The target is a lipoprotein YgdI/YgdR-like SH3-like domain-containing protein from a Gammaproteobacteria bacterium.

Target sequence: MTKKLSFALLSLLLLSACTNYFSQYRTVYRIETTDGHRYYSSRQPSLNKSAGIYEIKDLDGNEYRIKQDLIYKVEKYKHKK

Starting antibody Fv, numbered sequentially along the heavy (H:) and light (L:) chains: VH: QVQLQQSDAELVKPGASVKISCKASGYNIADYNMHWAKQKPEQGLEWIGYIFPEDGETKYNEKFKGKATLTADKSSSTAYMQLNSLTSEDSAVYFCKRGWYDHWGQGTTLTVSS VL: DIQMTQSPASLSVSVGETVTITCRASENLYNKVAWYQQKQGKSPQLLVYAASNLADGVPSRFSGSGSGTQYSLKINSLQSEDFGSYYCQHIKDYPLTFGGGTRLEIK

This is the structural model for those sequences.
């Protein structure tokens, strides 16, 4: 008689755990510089073409201006919050 | 100032393994990739692979998969390359390098001799 | 694998001359090219990064140029300390291949 209630409660707990697990990640931009350093940004880095400089705002709100030739690659990345 | 100090030259027998170290100073090893390269006396340079010490991500030249294993110890600021199943073809100078262009270690000479 | 064809393989020149070393790639490198100098018994040292940018401390008589599949290193007014080996390398895609090298000897 109580099996249906226990199954529903267990299912709710499993769904909640799955939701929490996937919510730990978000897709960001990973920017790697030629010295091998990595930056993470929620937005695509903006290129000031006349200056040849990328402007990057990282996930902590720090801002960087980096010469275009010092950027190795930019790619989407699943980042743990 | 960035410096990469590699371990001393090694003389080993065929079939053995060796672990070459690369101790970094002047920066935080965790935040920068570390590359490795091989140079035989009469031949040019070959890229082996890299490691990103923060998360242990590695990338290998397919030629060196199974031969080389890259690791790093963030607490000691040291990257390592292990070479397995050594043959005379593994006799070379091995370099570590931070980043995609510069800075290089001084090199470690490996001689595999029976 | 991206092929990197470096020429010449060796070169004998006099102090004061101008030298050009070339690397040709099997595909577009998008300027992701380095040039290195290596003295005998030493590690390579960066001369040029991103095809045309001179590394810090490198004399202005060195310059890099090129785009696409063809890149060059030029040494104006060669000095006696410039002898040694020179290598190009791409960092465009894996594996990061080197050119075969150029041995520069002073006449």
């Amino acid at each position: 008689m109580t099996k249906k209630l226990s199954f529903a409660l267990l299912s709710l707990l499993l769904l909640s755990a799955c939701t929490n697990y996937f919510s730990q990640y978000r897709t960001v931009y990973r920017i790697e510089t030629t010295d091998g350093h990595r930056y993470y940004s929620s937005r695509q880095p903006s290129l000031n073409k006349s200056a040849g400089i990328y402007e990057i705002k990282d996930l902590d709100g720090n801002e960087y201006r980096i010469k275009q030739d010092l950027i190795y690659k930019v790619e989407k990345y699943k980042h743990k919050k | 100032q960035v410096q990469l100090q590699q371990s001393d030259a090694e003389l080993v027998k065929p079939g053995a393994s060796v672990k070459i170290s690369c101790k970094a100073s002047g920066y935080n090893i965790a935040d920068y990739n570390m590359h490795w390269a091989k140079q035989k006396p009469e031949q040019g340079l070959e890229w082996i692979g890299y490691i990103f010490p923060e998360d242990g991500e590695t990338k290998y030249n397919e030629k060196f998969k199974g031969k080389a294993t890259l690791t790093a110890d963030k607490s000691s600021s040291t990257a390592y390359m292990q070479l397995n199943s050594l043959t005379s073809e593994d006799s070379a100078v091995y370099f570590c390098k931070r980043g995609w262009y510069d800075h290089w270690g001084q090199g470690t000479t490996l001689t595999v001799s029976s | 694998d991206i092929q990197m064809t470096q020429s010449p393989a060796s070169l004998s020149v006099s102090v004061g001359e101008t030298v050009t070393i070339t690397c040709r790639a099997s595909e577009n490198l998008y300027n992701k090219v380095a040039w290195y100098q290596q003295k005998q018994g030493k590690s390579p040292q960066l001369l040029v990064y991103a095809a045309s940018n001179l590394a810090d401390g490198v004399p202005s008589r060195f310059s890099g140029s090129g785009s696409g599949t063809q890149y060059s290193l030029k040494i104006n007014s060669l000095q006696s300390e410039d002898f040694g080996s020179y290598y190009c390398q791409h960092i465009k895609d894996y594996p990061l291949t080197f050119g075969g090298g150029t041995r520069l000897e002073i006449k």

All structures and binding outcomes here are computational estimates, and none has been measured.

## Step 1: H:Tyr32Phe and H:Phe52Tyr

These replacements removed a hydroxyl in CDR-H1 and added one in CDR-H2. The starting design had no reliable placement on the target, so neither old residue had known contacts. Predicted binding was essentially unchanged, and the start remained the working design. Both rings survived, and the placement stayed uncertain.

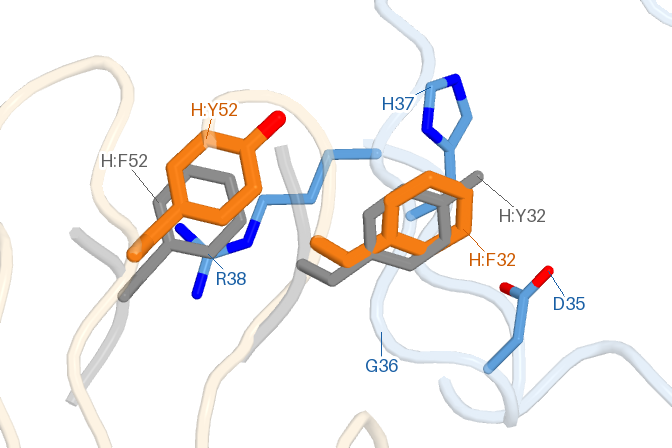
H:Tyr32Phe and H:Phe52Tyr with target Asp35 to Arg38, showing old side chains in gray, new ones in orange and target residues in blue. Only one of the repeated predictions is pictured each time, with dashes for its possible hydrogen bonds; only those that persist from model to model count as bonds in the text.

## Step 2: H:Asn33Arg and H:Gly99Ala

A long, positive side chain went into CDR-H1, and a flexible CDR-H3 glycine gained a methyl group. Neither original residue had assignable contacts. The pair was computed to be unfavorable and was dropped. No dependable complex emerged to explain why.

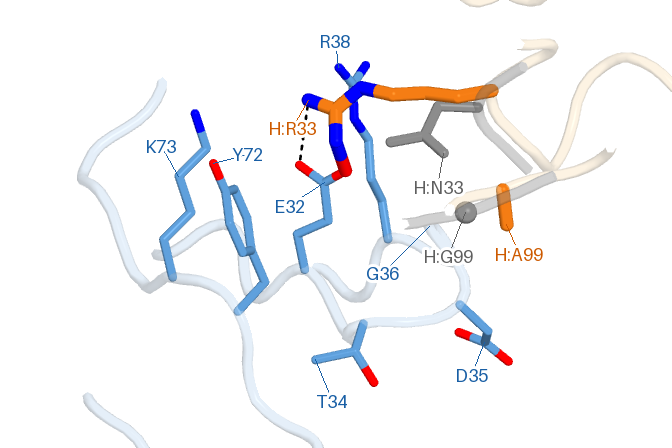
H:Asn33Arg and H:Gly99Ala with target residues including Glu32, Asp35, Gly36 and Arg38.

## Step 3: H:Tyr32Ser and H:Phe52Asp

The two aromatics from step 1, their partners still unknown, became small polar residues. This variant was a poorer predicted binder than the start. It too lacked a trustworthy pose, though the contrast with step 1 hinted that at least one ring was useful.

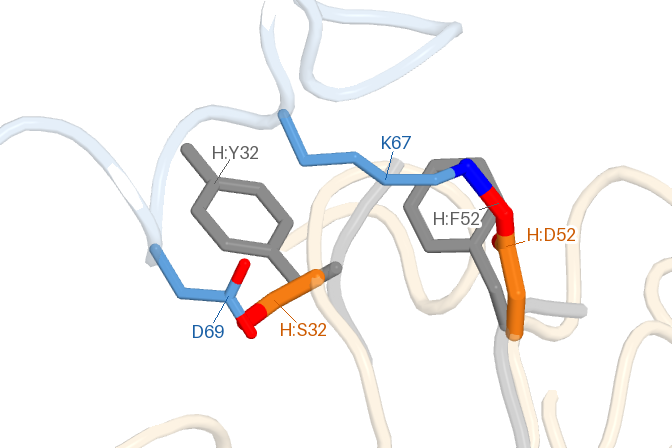
H:Tyr32Ser and H:Phe52Asp with target Lys67 and Asp69, the old binder laid onto the new pose.

## Step 4: H:Ile29Phe and H:Asn33Thr

In CDR-H1, an aliphatic residue became aromatic and an amide became a compact, branched alcohol. Neither had established contacts beforehand. Together they were predicted to improve binding, and the variant became the working design.

A defined complex now appeared. H:Thr33 rested against target Gly36, and their backbones formed a hydrogen bond. Glycine has no side chain, so a partner can approach closely. H:Phe29 made no consistent target contact, but may have supported the loop from within. The two contributions could not be separated.

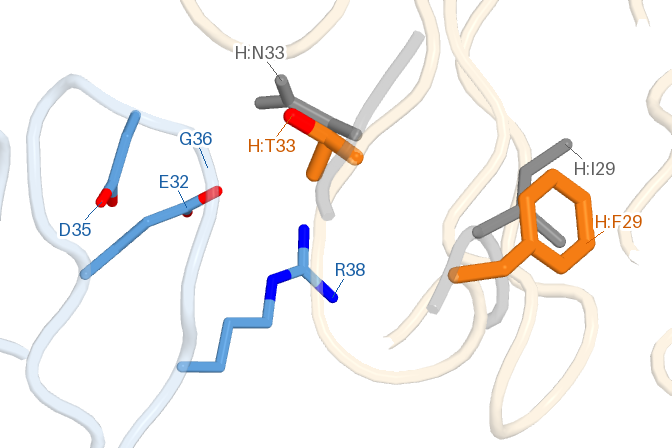
H:Asn33Thr and H:Ile29Phe with target Glu32, Asp35, Gly36 and Arg38.

## Step 5: H:Phe52Leu and L:Asn53Leu

Leucine replaced both H:Phe52, which lay against target Arg38, and CDR-L2 residue L:Asn53, which hydrogen-bonded to target Asp69. Predicted binding was sharply reduced, and both replacements were discarded. The model could no longer place the antibody reliably. Leucine offers neither a flat aromatic face for arginine nor a side-chain donor for aspartate, so either loss could have been responsible.

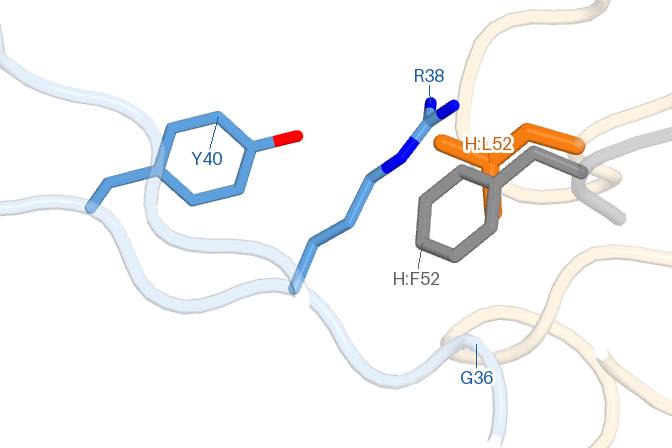
H:Phe52Leu with target Gly36, Arg38 and Tyr40.

## Step 6: H:Tyr32Leu and H:Tyr101Gln

H:Tyr32 had covered target Asp35, Gly36 and His37, while H:Tyr101 in CDR-H3 leaned on Thr34. With both rings replaced, the antibody was far less likely to bind, by the model, and the working design stood. The pose became uncertain. Broad, rigid rings probably fitted this target loop better than leucine or flexible glutamine could.

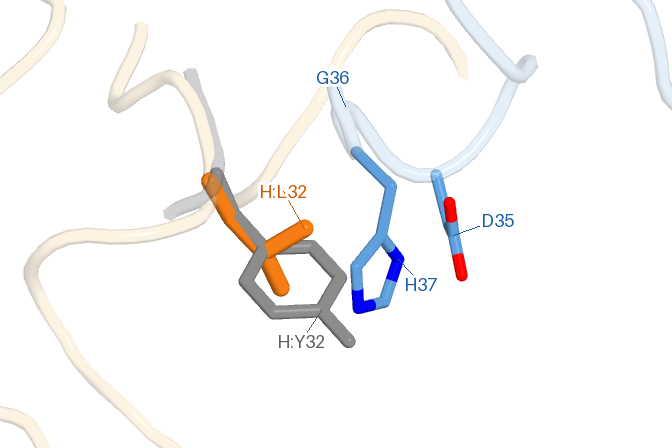
H:Tyr32Leu with target Asp35, Gly36 and His37.

## Step 7: H:Tyr50Glu and L:Asn53His

Both old residues made hydrogen bonds, H:Tyr50 in CDR-H2 to target Arg38 and L:Asn53 to Asp69. Their replacement was predicted to impair binding and was not kept. No convincing complex remained. Glutamate can pair with arginine in principle, but it may have lacked the tyrosine's reach and bulk, and histidine may not have matched the amide's geometry.

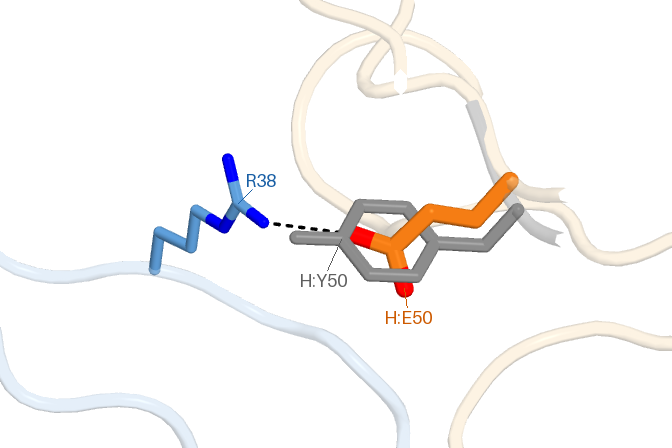
H:Tyr50Glu with target Arg38.

## Step 8: H:Arg98Ser and L:Tyr49Trp

H:Arg98 in CDR-H3 only grazed target Asp35, and the framework residue L:Tyr49 sat against Leu70. Shrinking the first and enlarging the second gave a much poorer predicted binder, which was set aside. Its placement was unresolved. Tryptophan may have crowded Leu70, or the arginine may have mattered through its charge or by supporting its loop.

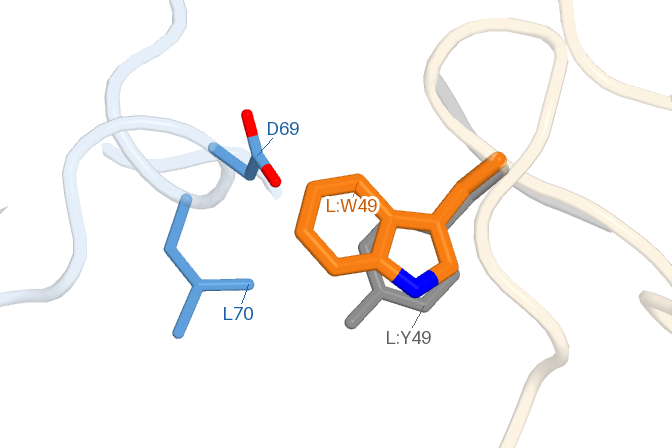
L:Tyr49Trp with target Asp69 and Leu70, the variant laid onto the earlier design's pose.

## Step 9: H:Asp31Thr and H:Tyr32Phe

In CDR-H1, H:Asp31 brushed target Gly36, His37 and Arg38, while H:Tyr32 lay across Asp35 to His37. The combination was computed to be unfavorable, leaving the step 4 design in place.

H:Thr31 nevertheless hydrogen-bonded to His37 and paired its backbone with that of Arg38, and H:Phe32 kept the tyrosine's contacts. However, H:Thr33 no longer packed against Gly36. The new bonds may have come at the price of a poorer fit next door.

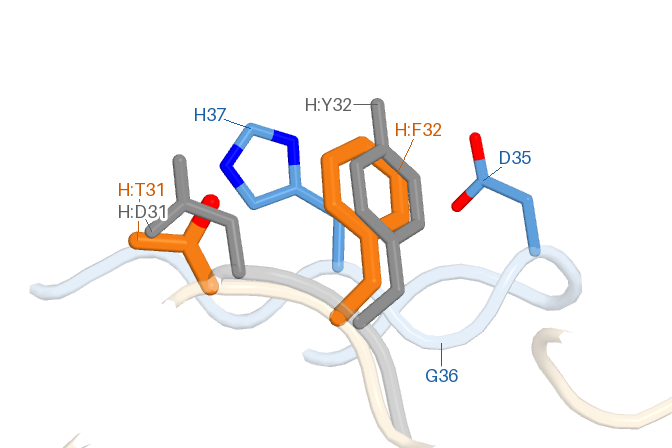
H:Tyr32Phe and H:Asp31Thr with target Asp35, Gly36 and His37.

## Step 10: H:Asp55Ile and H:Gly99Ser

Both old residues made only glancing contact, H:Asp55 in CDR-H2 with target Tyr77 and H:Gly99 with Thr34 to Gly36. Predicted binding fell steeply, so neither replacement was retained. The complex lost its defined arrangement. As alanine at H:99 had also accompanied a decline, there may be little room for a side chain there, although removing the aspartate could equally have disturbed CDR-H2.

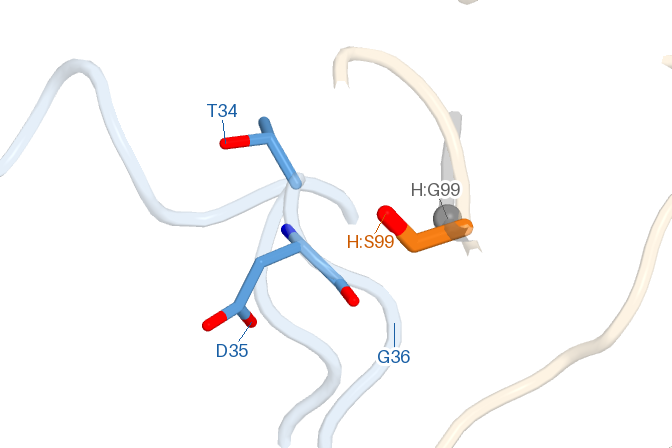
H:Gly99Ser with target Thr34, Asp35 and Gly36.

## Step 11: H:Phe52Tyr and L:Leu96Pro

H:Phe52, lying against target Arg38, gained a hydroxyl. L:Leu96 in CDR-L3, which had no persistent target contact, became proline. The result was a much better predicted binder and became the working design.

H:Tyr52 still packed against Arg38, and L:Pro96 stayed clear of the target. Elsewhere, L:Ala50 settled against Asp69, while H:Trp100 lost its packing on Glu32 and L:Ile91 lost a backbone hydrogen bond to Tyr72. These shifts do not readily explain so large a gain. Proline may have stiffened CDR-L3 or adjusted how the two chains met.

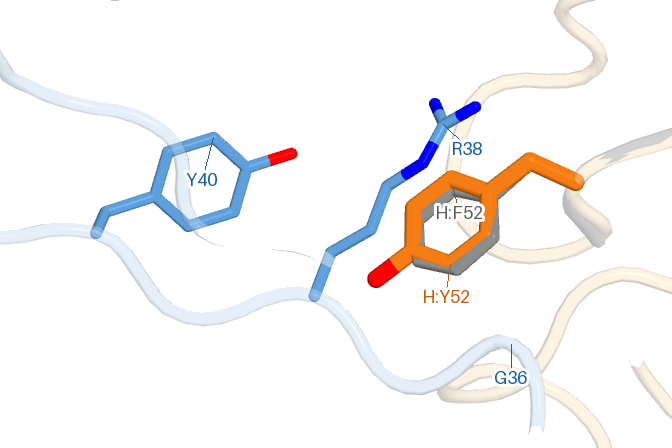
H:Phe52Tyr with target Gly36, Arg38 and Tyr40.

## Step 12: H:Tyr50Phe and H:Tyr52Phe

Both tyrosines facing target Arg38 lost their hydroxyls. H:Tyr50 had hydrogen-bonded to it, and H:Tyr52 had packed against it. Predicted binding stayed about the same, and the tyrosines were kept.

H:Phe50 made only faint contact with Arg38, whereas H:Phe52 maintained the packing. The rings therefore seemed more important than the hydroxyls. This also hinted that the proline mattered in step 11, though it was never tested alone.

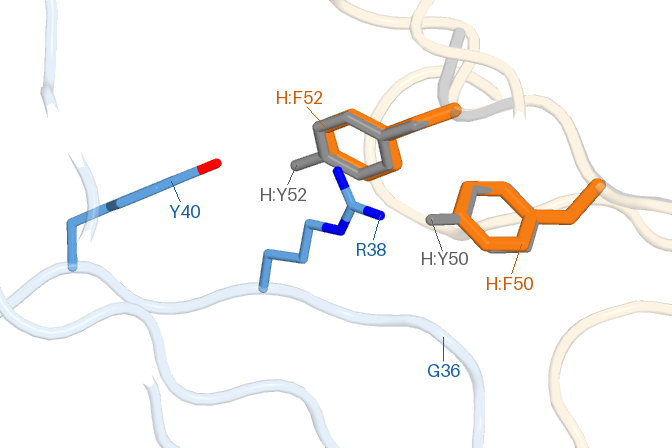
H:Tyr52Phe and H:Tyr50Phe with target Gly36, Arg38 and Tyr40.

## Step 13: H:Phe29Ile and H:Tyr52Val

H:Phe29, which had no stable target contact, reverted to isoleucine, and valine replaced the H:Tyr52 ring on target Arg38. This was predicted to impair binding severely and was rejected.

H:Ile29 also stayed off the target, and the short H:Val52 scarcely reached Arg38. Aspartate, leucine and valine at H:52 had now all appeared in poorer variants, consistent with a need for a ring. Lost support within CDR-H1 may also have contributed.

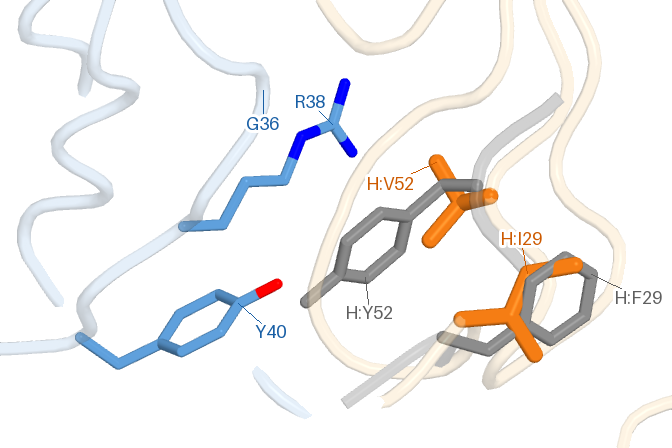
H:Tyr52Val and H:Phe29Ile with target Gly36, Arg38 and Tyr40.

## Step 14: H:Thr33Ile and H:Trp100Phe

H:Thr33 had packed on target Gly36 and bonded to its backbone. H:Trp100 in CDR-H3 had hydrogen-bonded to Glu32 and the Thr34 backbone, while resting on Thr34 and Tyr72. The variant was about as likely to bind, by the model, so the working design was unchanged.

Both backbone bonds survived. H:Ile33 extended its packing to Glu32 and Arg38, and H:Phe100 kept the packing but, lacking an indole NH, lost the bond to Glu32. L:Tyr94 gained contact with Tyr72, while the H:Glu57 salt bridge to Arg30 and the L:Lys32 bond to the Tyr72 backbone disappeared. Added packing may have offset the polar losses.

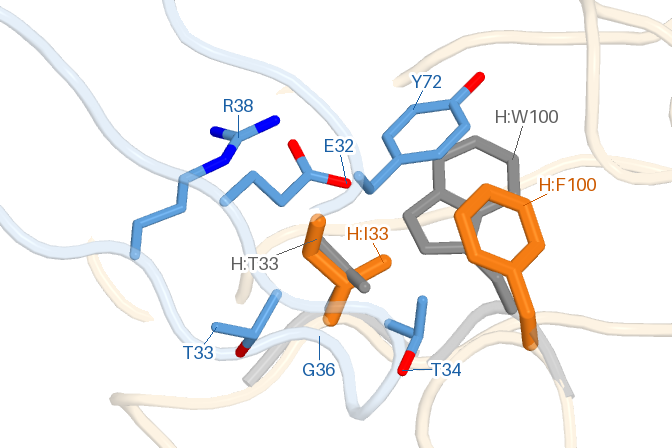
H:Trp100Phe and H:Thr33Ile with target residues including Glu32, Thr34, Gly36, Arg38 and Tyr72.

## Step 15: H:Tyr50Asp and H:Arg98Gly

These replacements removed the tyrosine bonded to target Arg38 and the arginine skimming Asp35. The model rated them strongly unfavorable for binding, and they went no further. No credible pose was found. As in step 7, an acid at H:50 may have been a poor substitute for a ring, while glycine at H:98 could have loosened CDR-H3.

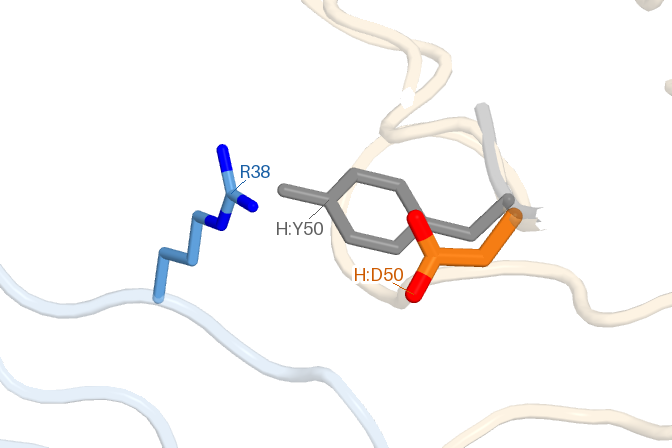
H:Tyr50Asp with target Arg38, the variant laid onto the earlier design's pose.

## Step 16: H:Arg98Glu and L:Ala50Gln

The charge at H:98, lightly touching target Asp35, was reversed, and the small CDR-L2 residue L:Ala50, against Asp69, was lengthened. Predicted binding was greatly reduced, and the pair was discarded.

H:Glu98 still grazed Asp35, and L:Gln50 still packed on Asp69, so the contacts alone gave no explanation. Repulsion between the two acids was plausible, as was crowding by glutamine. Every variant lacking H:Arg98 had fared much worse, though always with a second replacement present.

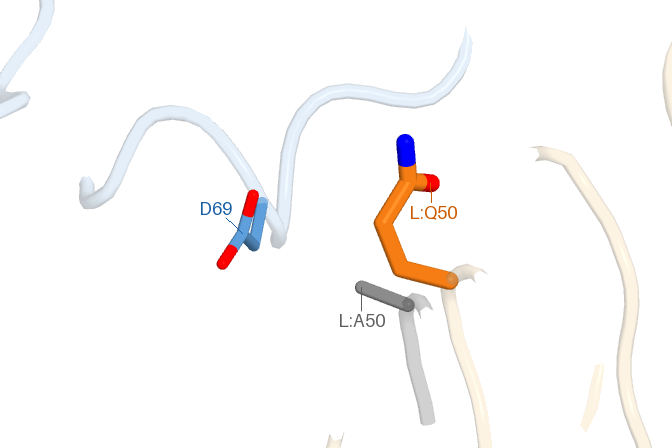
L:Ala50Gln with target Asp69.

## The final design and the target's preferences

The best design came from step 11 and carried H:Ile29Phe, H:Asn33Thr, H:Phe52Tyr and L:Leu96Pro. It was a far better predicted binder than the start, with a moderately confident interface.

Final sequence: VH: QVQLQQSDAELVKPGASVKISCKASGYNFADYTMHWAKQKPEQGLEWIGYIYPEDGETKYNEKFKGKATLTADKSSSTAYMQLNSLTSEDSAVYFCKRGWYDHWGQGTTLTVSS VL: DIQMTQSPASLSVSVGETVTITCRASENLYNKVAWYQQKQGKSPQLLVYAASNLADGVPSRFSGSGSGTQYSLKINSLQSEDFGSYYCQHIKDYPPTFGGGTRLEIK

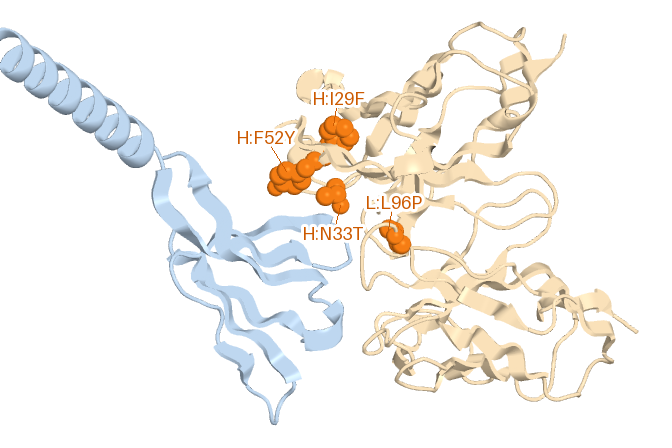
The whole final complex, with the target pale blue, the binder pale orange and side chains that differ from the start as orange spheres.

The predictions favor a heavy chain fitted closely around target Glu32 to Arg38. That means aromatic rings at H:32, H:100 and H:101, a branched threonine or isoleucine at H:33, and backbone hydrogen bonds to Gly36 and Thr34. Target Arg38 appears to prefer rings at H:50 and H:52, with hydroxyls optional, while H:Glu57 adds salt bridges to it and to Arg30.

On the light chain, the modelled interface favors a small L:Ala50 and a hydrogen-bonding L:Asn53 at Asp69, L:Tyr49 against Leu70, and L:Lys32 and L:Ile91 at Tyr72. H:Phe29, H:Arg98, H:Gly99 and L:Pro96 look worth keeping despite little or no target contact.

The predictions argue against trading the interface rings for aliphatic or polar residues, placing acids at H:50, H:52 or H:98, and adding bulk at H:99, L:49 or L:50. Since all replacements came in pairs, each single-position preference remains an inference.